Our target is a VapC family toxin from Saprospirales, the toxin half of a type II toxin-antitoxin system. The site we are looking at is mostly helical, with contributions from loops and a strand, and it mixes hydrophobic side chains with polar and charged ones.

Here is the target sequence: MNGKFLLDTNAVIGLLGGDAGLVQLLQSAVWVGVPVIVELEFLSFPNLSSSDEVLFAQFKNRVEIISLDAADTALLQQIIQLRRGFNLKLPDTIIAATALQRQAALLSNDAVFRRISSLSLQTF

And here is the starting binder, a nanobody of 116 residues: EVQLVESGGGLVQAGGSLRLFCAASGFPFGFILMAWLRQAPGKRREWVALILDEVNPDYADSVKDRFTISRDNAKNTVSLQMNSLKPEDTAIYFCARLVLGKDPLWGQGTQVTVSS

Co-folded model of the target and the binder:
């Protein structure tokens, strides 16, 4: 899959926690993206230390944080279509639609993404 | 086993330069936040420089523009180039690995002594 990866929140946690498989996979990646909703979920954890926040800030400089832009009508339409077609929660549709838009493999262990046959899903 | 081994310390005159090295083993090295810290006699250990990748390292104000952190992911090494050294840079320098939710891992340290 051309070395492009989009990460869900658990993939971010695993990578920053030093998971050997994720580190090895992603150190040679051509592109790594994180949807902004994943950043919000990560930074909302109540027990983050100040060193955890520094780590995430350094991580942000290495990856692309992908905004949800009201002007991106194609992405918004895809989100709507995925939500209707697969009965997915809105955060999951945003994540999946972003991976499809960027032609990236989604790194996720969440089985709900298997419903989307056009999605390149890589478990870890 | 996971290990960090610092080297390159020594005695240097003020204004001089020194390059420290940190060899990492026992873990995949890319996408791991690496750091240099230092501890002067009678003082708390302090952060010197941080690097996740080579694009945007971060530095303590006291060492900005004098120190450069770099990494070589193929060799699993982190380096600290120290220029324009001052006596207040005298310390034991430690390489550290920082991961989410865990205590930092660091090595034994390497002594840097800057004479006036």
């Amino acid at each position: 899959m051309n070395g492009k990866f989009l990460l869900d929140t658990n993939a971010v946690i695993g990578l920053l926690g030093g998971d050997a498989g994720l580190v090895q996979l992603l150190q040679s990646a051509v592109w790594v993206g994180v949807p902004v909703i994943v950043e919000l979920e990560f930074l909302s954890f109540p027990n983050l230390s100040s060193s955890d926040e520094v780590l995430f800030a350094q991580f942000k400089n290495r990856v692309e944080i992908i905004s949800l832009d009201a002007a991106d009508t194609a992405l918004l339409q895809q989100i709507i279509q995925l939500r209707r077609g697969f009965n997915l929660k809105l955060p999951d549709t945003i994540i999946a639609a972003t991976a499809l838009q960027r032609q990236a493999a989604l790194l996720s262990n969440d089985a709900v993404f298997r419903r989307i046959s056009s999605l390149s899903l890589q478990t870890f | 086993e996971v290990q960090l081994v610092e080297s390159g310390g020594g005695l240097v005159q003020a204004g001089g330069s020194l390059r420290l090295f940190c060899a990492a083993s026992g873990f995949p090295f890319g996408f791991i936040l690496m750091a240099w810290l230092r501890q002067a006699p009678g003082k708390r250990r302090e952060w010197v420089a941080l690097i996740l990748d080579e694009v945007n390292p971060d530095y303590a104000d006291s060492v900005k523009d004098r120190f450069t952190i770099s990494r070589d992911n193929a060799k699993n090494t982190v380096s600290l180039q120290m220029n324009s050294l001052k006596p207040e840079d005298t310390a034991i320098y430690f390489c550290a690995r920082l991961v989410l939710g865990k205590d930092p891992l660091w090595g034994q340290g390497t002594q840097v002594t800057v004479s006036s």

Residues are numbered sequentially along each chain, not by an antibody scheme. Every structure and outcome you will see is a model's prediction, with no experimental test behind it.

At the outset, the binder's CDR1 lays Pro28 against the target's Ala20, Val23 and Gln24, and sets Phe31 among Leu15, Leu26, Val32, Phe59 and Arg62. In CDR2, Leu52 rests on the target's Gln58, Phe59 and Arg62, and Asp53 forms a salt bridge with that arginine. From CDR3, Leu100 reaches the target's Ile13, Leu16, Phe42 and Asp52. Each mutant is built on the best design so far, which I'll call the current lead, and is compared with it.

We begin with V99Q, and the model suggests that it leaves affinity for the target lower than before. The binder's Val99, in CDR3, sits against the target's Gly17. Glutamine keeps that contact and extends to Gly18, while the binder's Lys102 picks up a hydrogen bond to the Gly17 backbone. The added contacts don't explain the drop, though a compact side chain may simply suit this spot better. We keep valine.

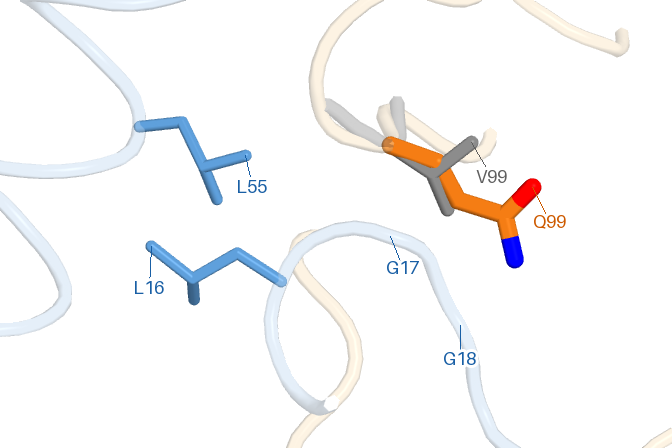
V99Q beside the target's Leu16, Gly17, Gly18 and Leu55, with the old side chain in gray, the new one in orange and target residues in blue. In every panel, a dashed line is a polar contact in that particular model; the text counts only contacts that most of the models share.

Next is I51T, where predicted binding improves over the current lead. Neither isoleucine nor threonine at this CDR2 position makes a steady contact with the target, so the interface offers no direct explanation. The smaller, more polar residue might affect how the loop sits. The mutation is carried forward.

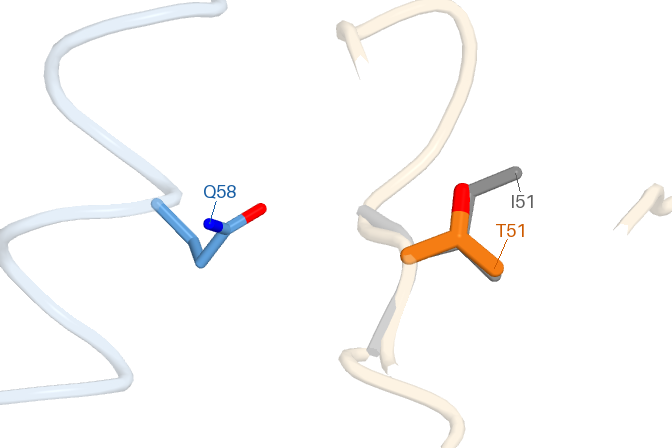
I51T, shown with the target's Gln58.

Against the target, the G30H form is predicted to perform far worse than the current lead. The binder's Gly30, in CDR1, uses its backbone to hydrogen-bond with the target's Gln27. Histidine trades that bond for packing on Gln27 and a hydrogen bond to Arg62, and the binder's neighboring Phe31 loses touch with Gln27. My inference is that a bulky ring here disturbs the seating of the loop. Glycine stays.

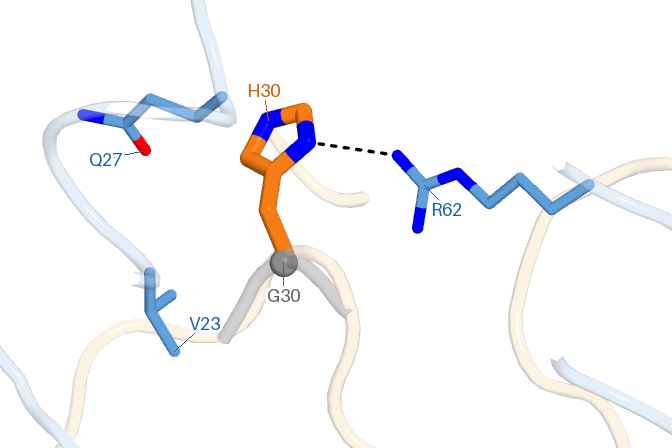
G30H with the target's Val23, Gln27 and Arg62.

Following F29V, the modelled complex shows severely impaired binding. The binder's Phe29 only grazes the target's Val23 and Gln27, and valine makes no lasting contact. But look at the rest of the binder: Pro28 comes off the target's Ala20, Gly30 loses its bond to Gln27, and Leu50 comes off Gln58. The phenylalanine probably supports the shape of CDR1, holding other residues where they need to be, and we retain it.

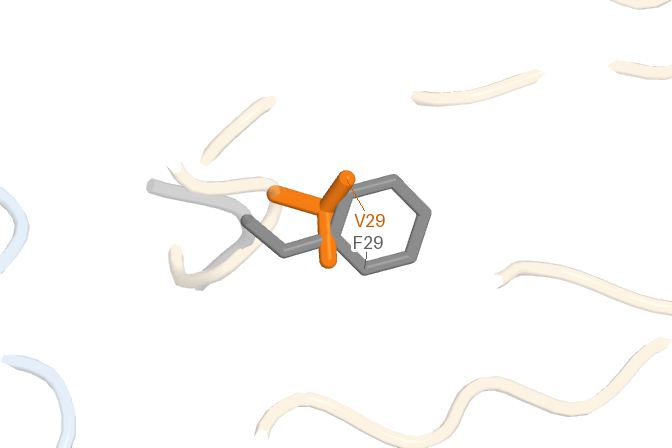
F29V, with no target residue near enough to be drawn.

Now a combination, G30S/T51I/V99A, which the model suggests leaves affinity much lower than before. It puts serine at the binder position that bonds to the target's Gln27, restores the original isoleucine in CDR2, and trims the side chain that rests on the target's Gly17. The model cannot place this mutant on the target with confidence, so we have no new contacts to read. Undoing I51T may contribute, but the blame can't be assigned. None of these mutations is kept.

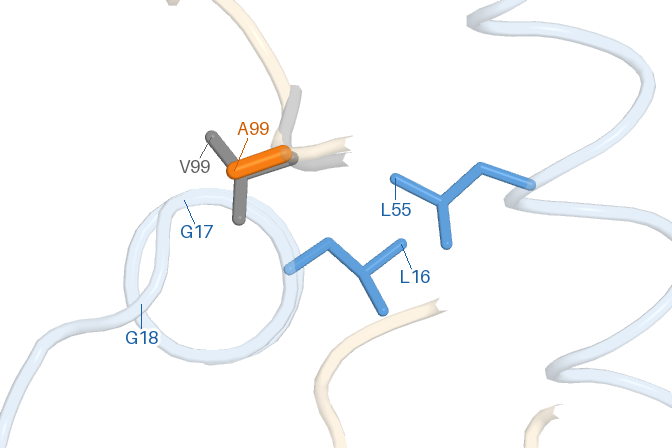
The V99A mutation of this mutant, with the target's Leu16, Gly17, Gly18 and Leu55.

With I32V, predicted binding deteriorates sharply versus the current lead. The binder's Ile32, in CDR1, lies against the target's Val23, and valine, just one carbon smaller, no longer holds that contact. Hydrophobic packing works only at close range, so the extra reach of isoleucine may be what matters. We stay with it.

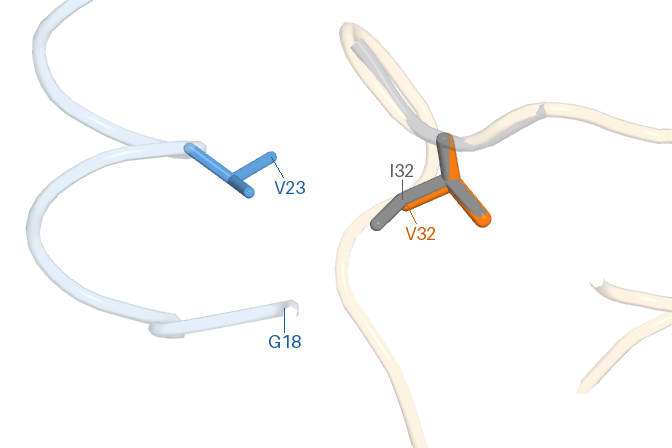
I32V near the target's Gly18 and Val23.

The F31L form is expected to perform far worse against the target than the current lead. In the lead, the binder's Phe31 touches the target's Leu15, Leu26, Gln27, Phe59 and Arg62. Leucine holds on to only Leu26 and Gln27. It is still hydrophobic, but it apparently lacks the broad, flat surface needed to span this pocket. The mutation is dropped.

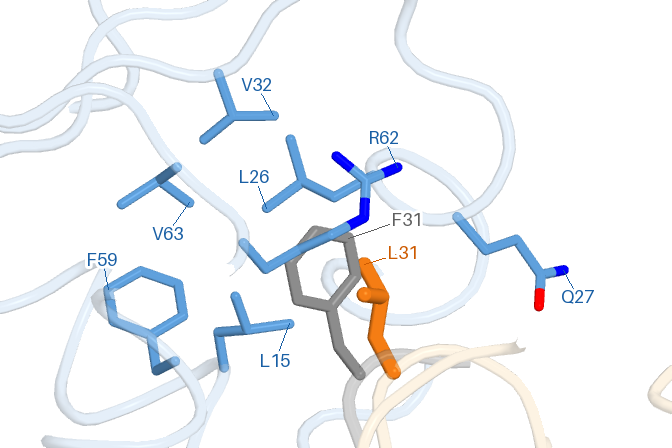
F31L among the target's Leu15, Leu26, Gln27, Val32, Phe59, Arg62 and Val63.

Following G30P/F31V/L100F, the complex shows heavily impaired binding in the prediction, and no reliable binding arrangement emerges. In the binder, proline restricts the backbone that bonded to the target's Gln27, valine removes the ring at 31, and phenylalanine enlarges the residue facing the target's Ile13, Leu16 and Phe42. Given what leucine did at 31, valine is a reasonable suspect, but this mutant can't separate the effects. The lead is unchanged.

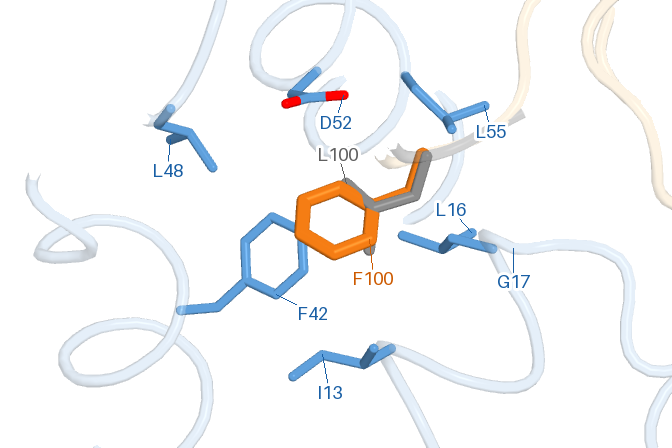
The L100F mutation of this mutant, with the target's Ile13, Leu16, Phe42, Leu48 and Asp52.

For N56H, the model suggests higher affinity than before. In the current lead, the binder's Asn56, in CDR2, only brushes the target's Gln58. Histidine packs against Asn61 and makes a hydrogen bond from its backbone to Gln58, and the binder's Leu50 gains contact with the target's Val54. A flat, polar ring plausibly suits this polar stretch of helix and settles CDR2 against it. Our lead now carries I51T/N56H.

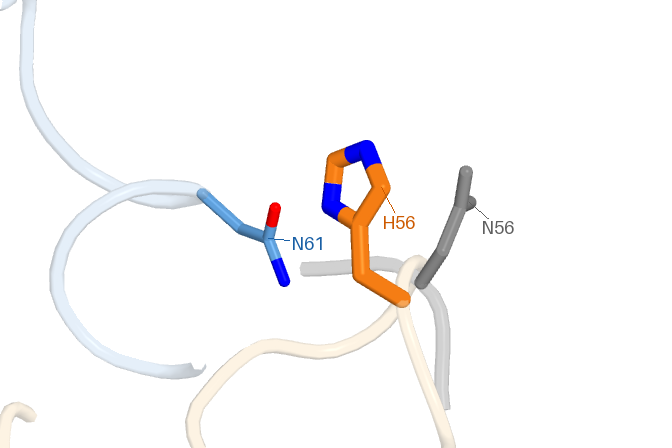
N56H alongside the target's Asn61.

With G30N, computed binding holds about steady versus the current lead. The backbone of the binder's Gly30 now bonds to both Gln27 and Arg62 of the target. Asparagine instead packs on Gln27 and hydrogen-bonds to Arg62, apparently an even exchange. Histidine made the same kinds of contact and fared badly, so the difference may lie in size or shape. With nothing gained, we don't take it forward.

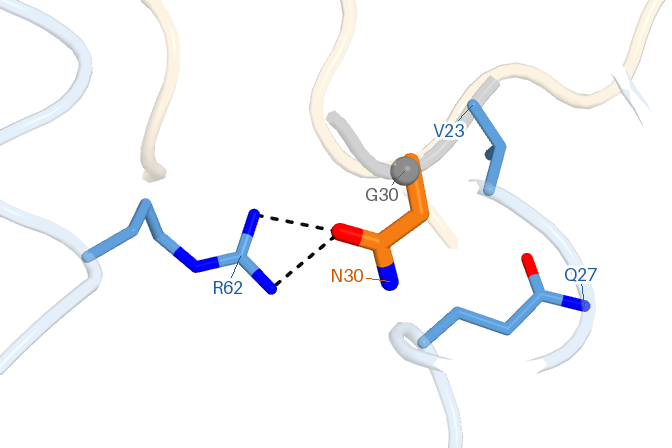
G30N with the target's Val23, Gln27 and Arg62.

Against the target, the L100D form is predicted to do much worse than the current lead. The binder's Leu100 nestles against the target's Ile13, Leu16, Phe42 and Asp52, and forms a backbone-to-backbone hydrogen bond with Leu16. Aspartate preserves that bond and still touches Leu16 and Phe42, but it loses Ile13 and brings a negative charge close to Asp52. Burying a carboxylate in an oily pocket, next to a like charge, is the likely cost. It is set aside.

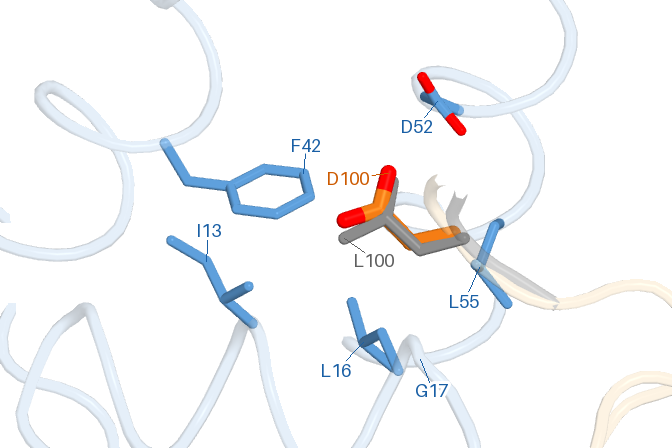
L100D amid the target's Ile13, Leu16, Gly17, Phe42, Asp52 and Leu55.

Following G30S/F31W/L100F, the modelled complex shows improved binding. The binder's Ser30 keeps the backbone bond to the target's Arg62 and gives up the one to Gln27. Trp31 also lets go of Gln27, but it retains Leu15, Leu26, Phe59, Arg62 and Val63, adds Val23 and Val32, and hydrogen-bonds to the backbone of Leu26. That fits an indole, which offers both a wide hydrophobic face and an NH donor.

In CDR3, Phe100 keeps the contacts leucine had and reaches the target's Leu48 as well. This mutant alone can't tell us which mutation earns the gain, and all three join the lead. Notice that G30S and L100F each appeared earlier in a combination that fared badly, so a poor combination doesn't condemn each of its members.

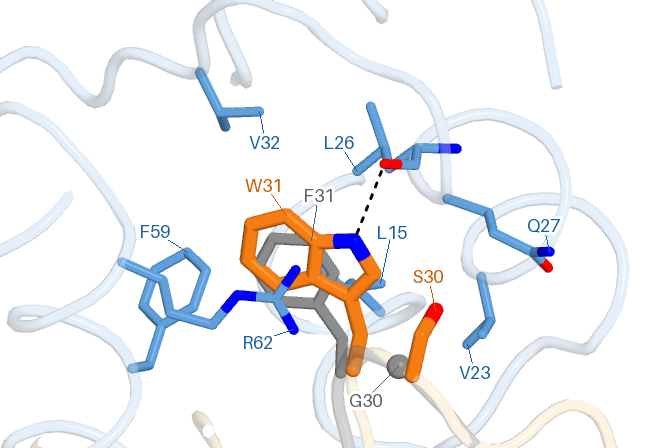
F31W and G30S with the target's Leu15, Val23, Leu26, Gln27, Val32, Phe59 and Arg62.

Turning to V99W, the model suggests that affinity ends up lower than before. The binder's valine touches the target's Gly17, and tryptophan covers both Gly17 and Gly18, just as glutamine did. Two chemically different, larger residues have now done worse here. Glycines offer no side chains to pack between, so extra bulk may bring little reward. Valine remains.

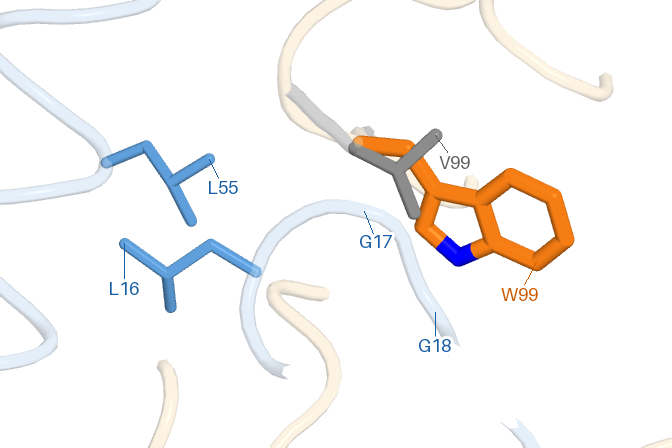
V99W beside the target's Leu16, Gly17, Gly18 and Leu55.

With D53H, predicted binding deteriorates relative to the current lead. Aspartate and histidine at this CDR2 position both lie against the target's Arg62, so the contacts alone don't account for it. The salt bridge of the starting design isn't evident in this lead, but a negative charge may still be the better neighbor for arginine. We keep aspartate.

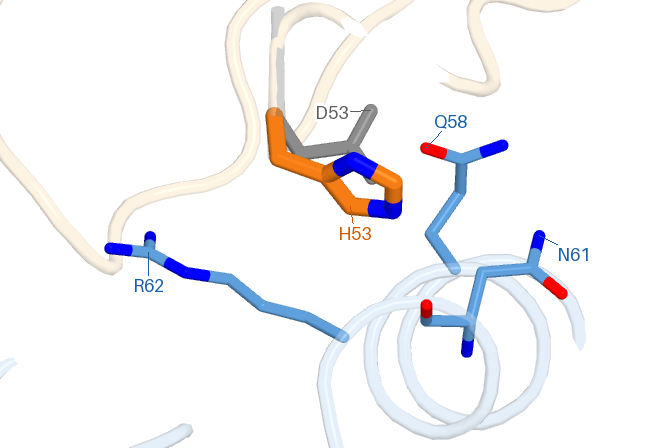
D53H with the target's Gln58, Asn61 and Arg62.

The F100L form is expected to perform on a par with the current lead. Returning to leucine gives up the target's Leu48, and the binder's Lys102 loses its hydrogen bond to the Gly17 backbone. The packing on Ile13, Leu16, Phe42 and Asp52 survives, as does the backbone bond with Leu16. Either hydrophobic residue seems to serve, which suggests that the earlier triple mutant owed its gain mainly to G30S, F31W or both. The lead keeps phenylalanine.

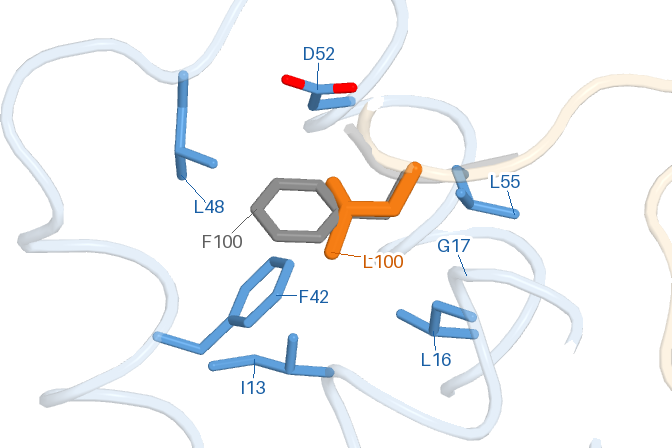
F100L among the target's Ile13, Leu16, Phe42, Leu48 and Asp52.

Following W31E, the complex shows greatly impaired binding in the model, which finds no convincing way to seat the nanobody. The binder's Trp31 was surrounded largely by nonpolar target residues, including Leu15, Val23, Leu26, Val32, Phe59 and Val63. Glutamate could in principle pair with Arg62, but it presumably can't make up for an emptied pocket and the cost of burying a charge. It goes no further.

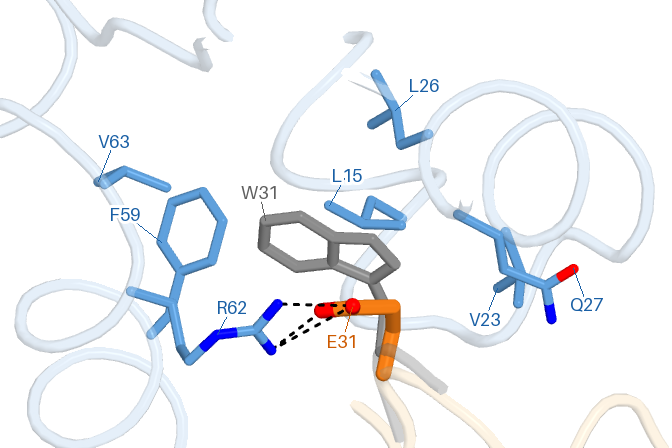
W31E with the target's Leu15, Val23, Leu26, Gln27, Phe59, Arg62 and Val63.

As for W31M, the model suggests affinity far lower than before. Methionine touches only the target's Leu26 and Gln27, losing the rest of tryptophan's pocket and the bond to the Leu26 backbone. The binder's Ser30 swaps its bond to Arg62 for one to Gln27, and its Leu52 comes off Arg62. This echoes leucine at the same position, and implies that the pocket calls for a large aromatic ring. Tryptophan stays.

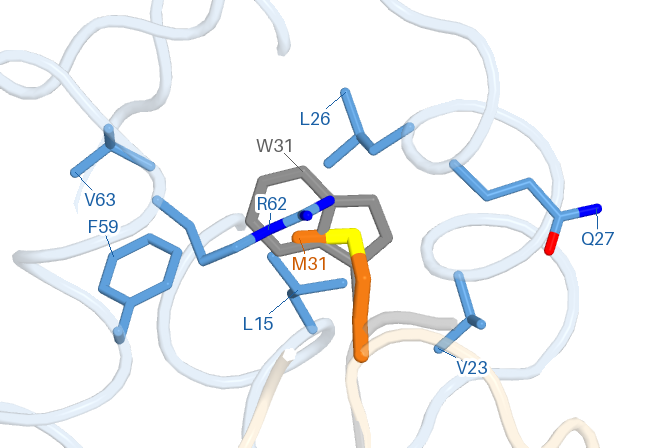
W31M with the target's Leu15, Val23, Leu26, Gln27, Phe59, Arg62 and Val63.

With T51E/D53E/F100G, computed binding deteriorates steeply versus the current lead. The binder's Thr51 only skims the target's Gln58 in this lead, and Glu51 has no steady contact. Glu53 exchanges packing on Arg62 for a backbone hydrogen bond to it. Gly100 keeps the backbone bond with Leu16 but gives up all of phenylalanine's packing.

Elsewhere, the binder's Val55 meets the target's Asn61 and Arg62, and its Gly101 bonds to Asp52. Meanwhile Pro28, Ser30 and Leu50 lose their holds on the target's Gln24, Arg62 and Val54, respectively. The vacated pocket at 100 is a plausible cause of the decline, although the mutations aren't separated here. None is adopted.

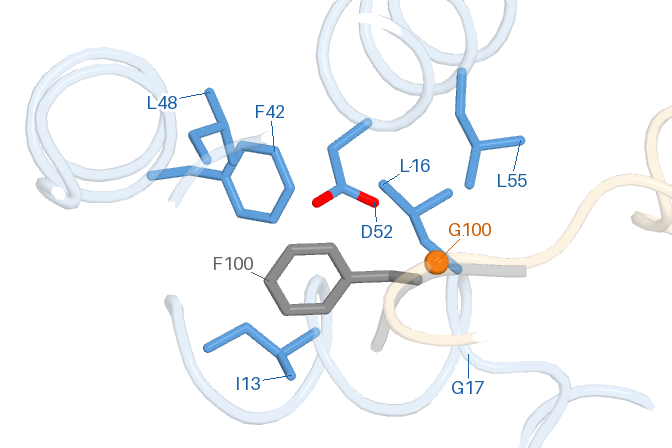
The F100G mutation of this mutant, with the target's Ile13, Leu16, Phe42, Leu48 and Asp52.

The best design overall, then, is G30S/F31W/I51T/N56H/L100F. It is predicted to bind far better than the starting nanobody, and the model is confident about its interface.

Here is its sequence: EVQLVESGGGLVQAGGSLRLFCAASGFPFSWILMAWLRQAPGKRREWVALTLDEVHPDYADSVKDRFTISRDNAKNTVSLQMNSLKPEDTAIYFCARLVFGKDPLWGQGTQVTVSS

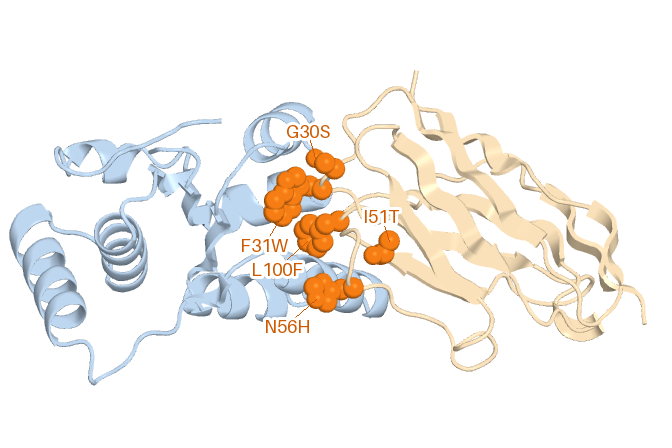
The whole final complex, with the target in pale blue, the binder in pale orange and the side chains that differ from the start as orange spheres.

So what does this target want from a binder? The predictions favor filling two largely hydrophobic pockets. Binder position 31 calls for a large aromatic residue, with tryptophan in the best design spanning the target's Leu15, Val23, Leu26, Val32, Phe59, Arg62 and Val63. Position 100 takes leucine or phenylalanine against the target's Ile13, Leu16 and Phe42, supported by a backbone bond with Leu16.

Around those anchors, the predictions favor keeping the binder's Phe29 and Ile32, a small residue such as serine at 30, and compact valine at 99. In CDR2 they favor threonine at 51, aspartate at 53 beside the target's Arg62, and histidine at 56 against its Gln58 and Asn61. They argue against an acidic residue in either pocket, leucine or methionine at 31, histidine at 30 or 53, and extra bulk at 99. They also warn against trimming a CDR1 residue just because it hardly touches the target, since it may be positioning the ones that do.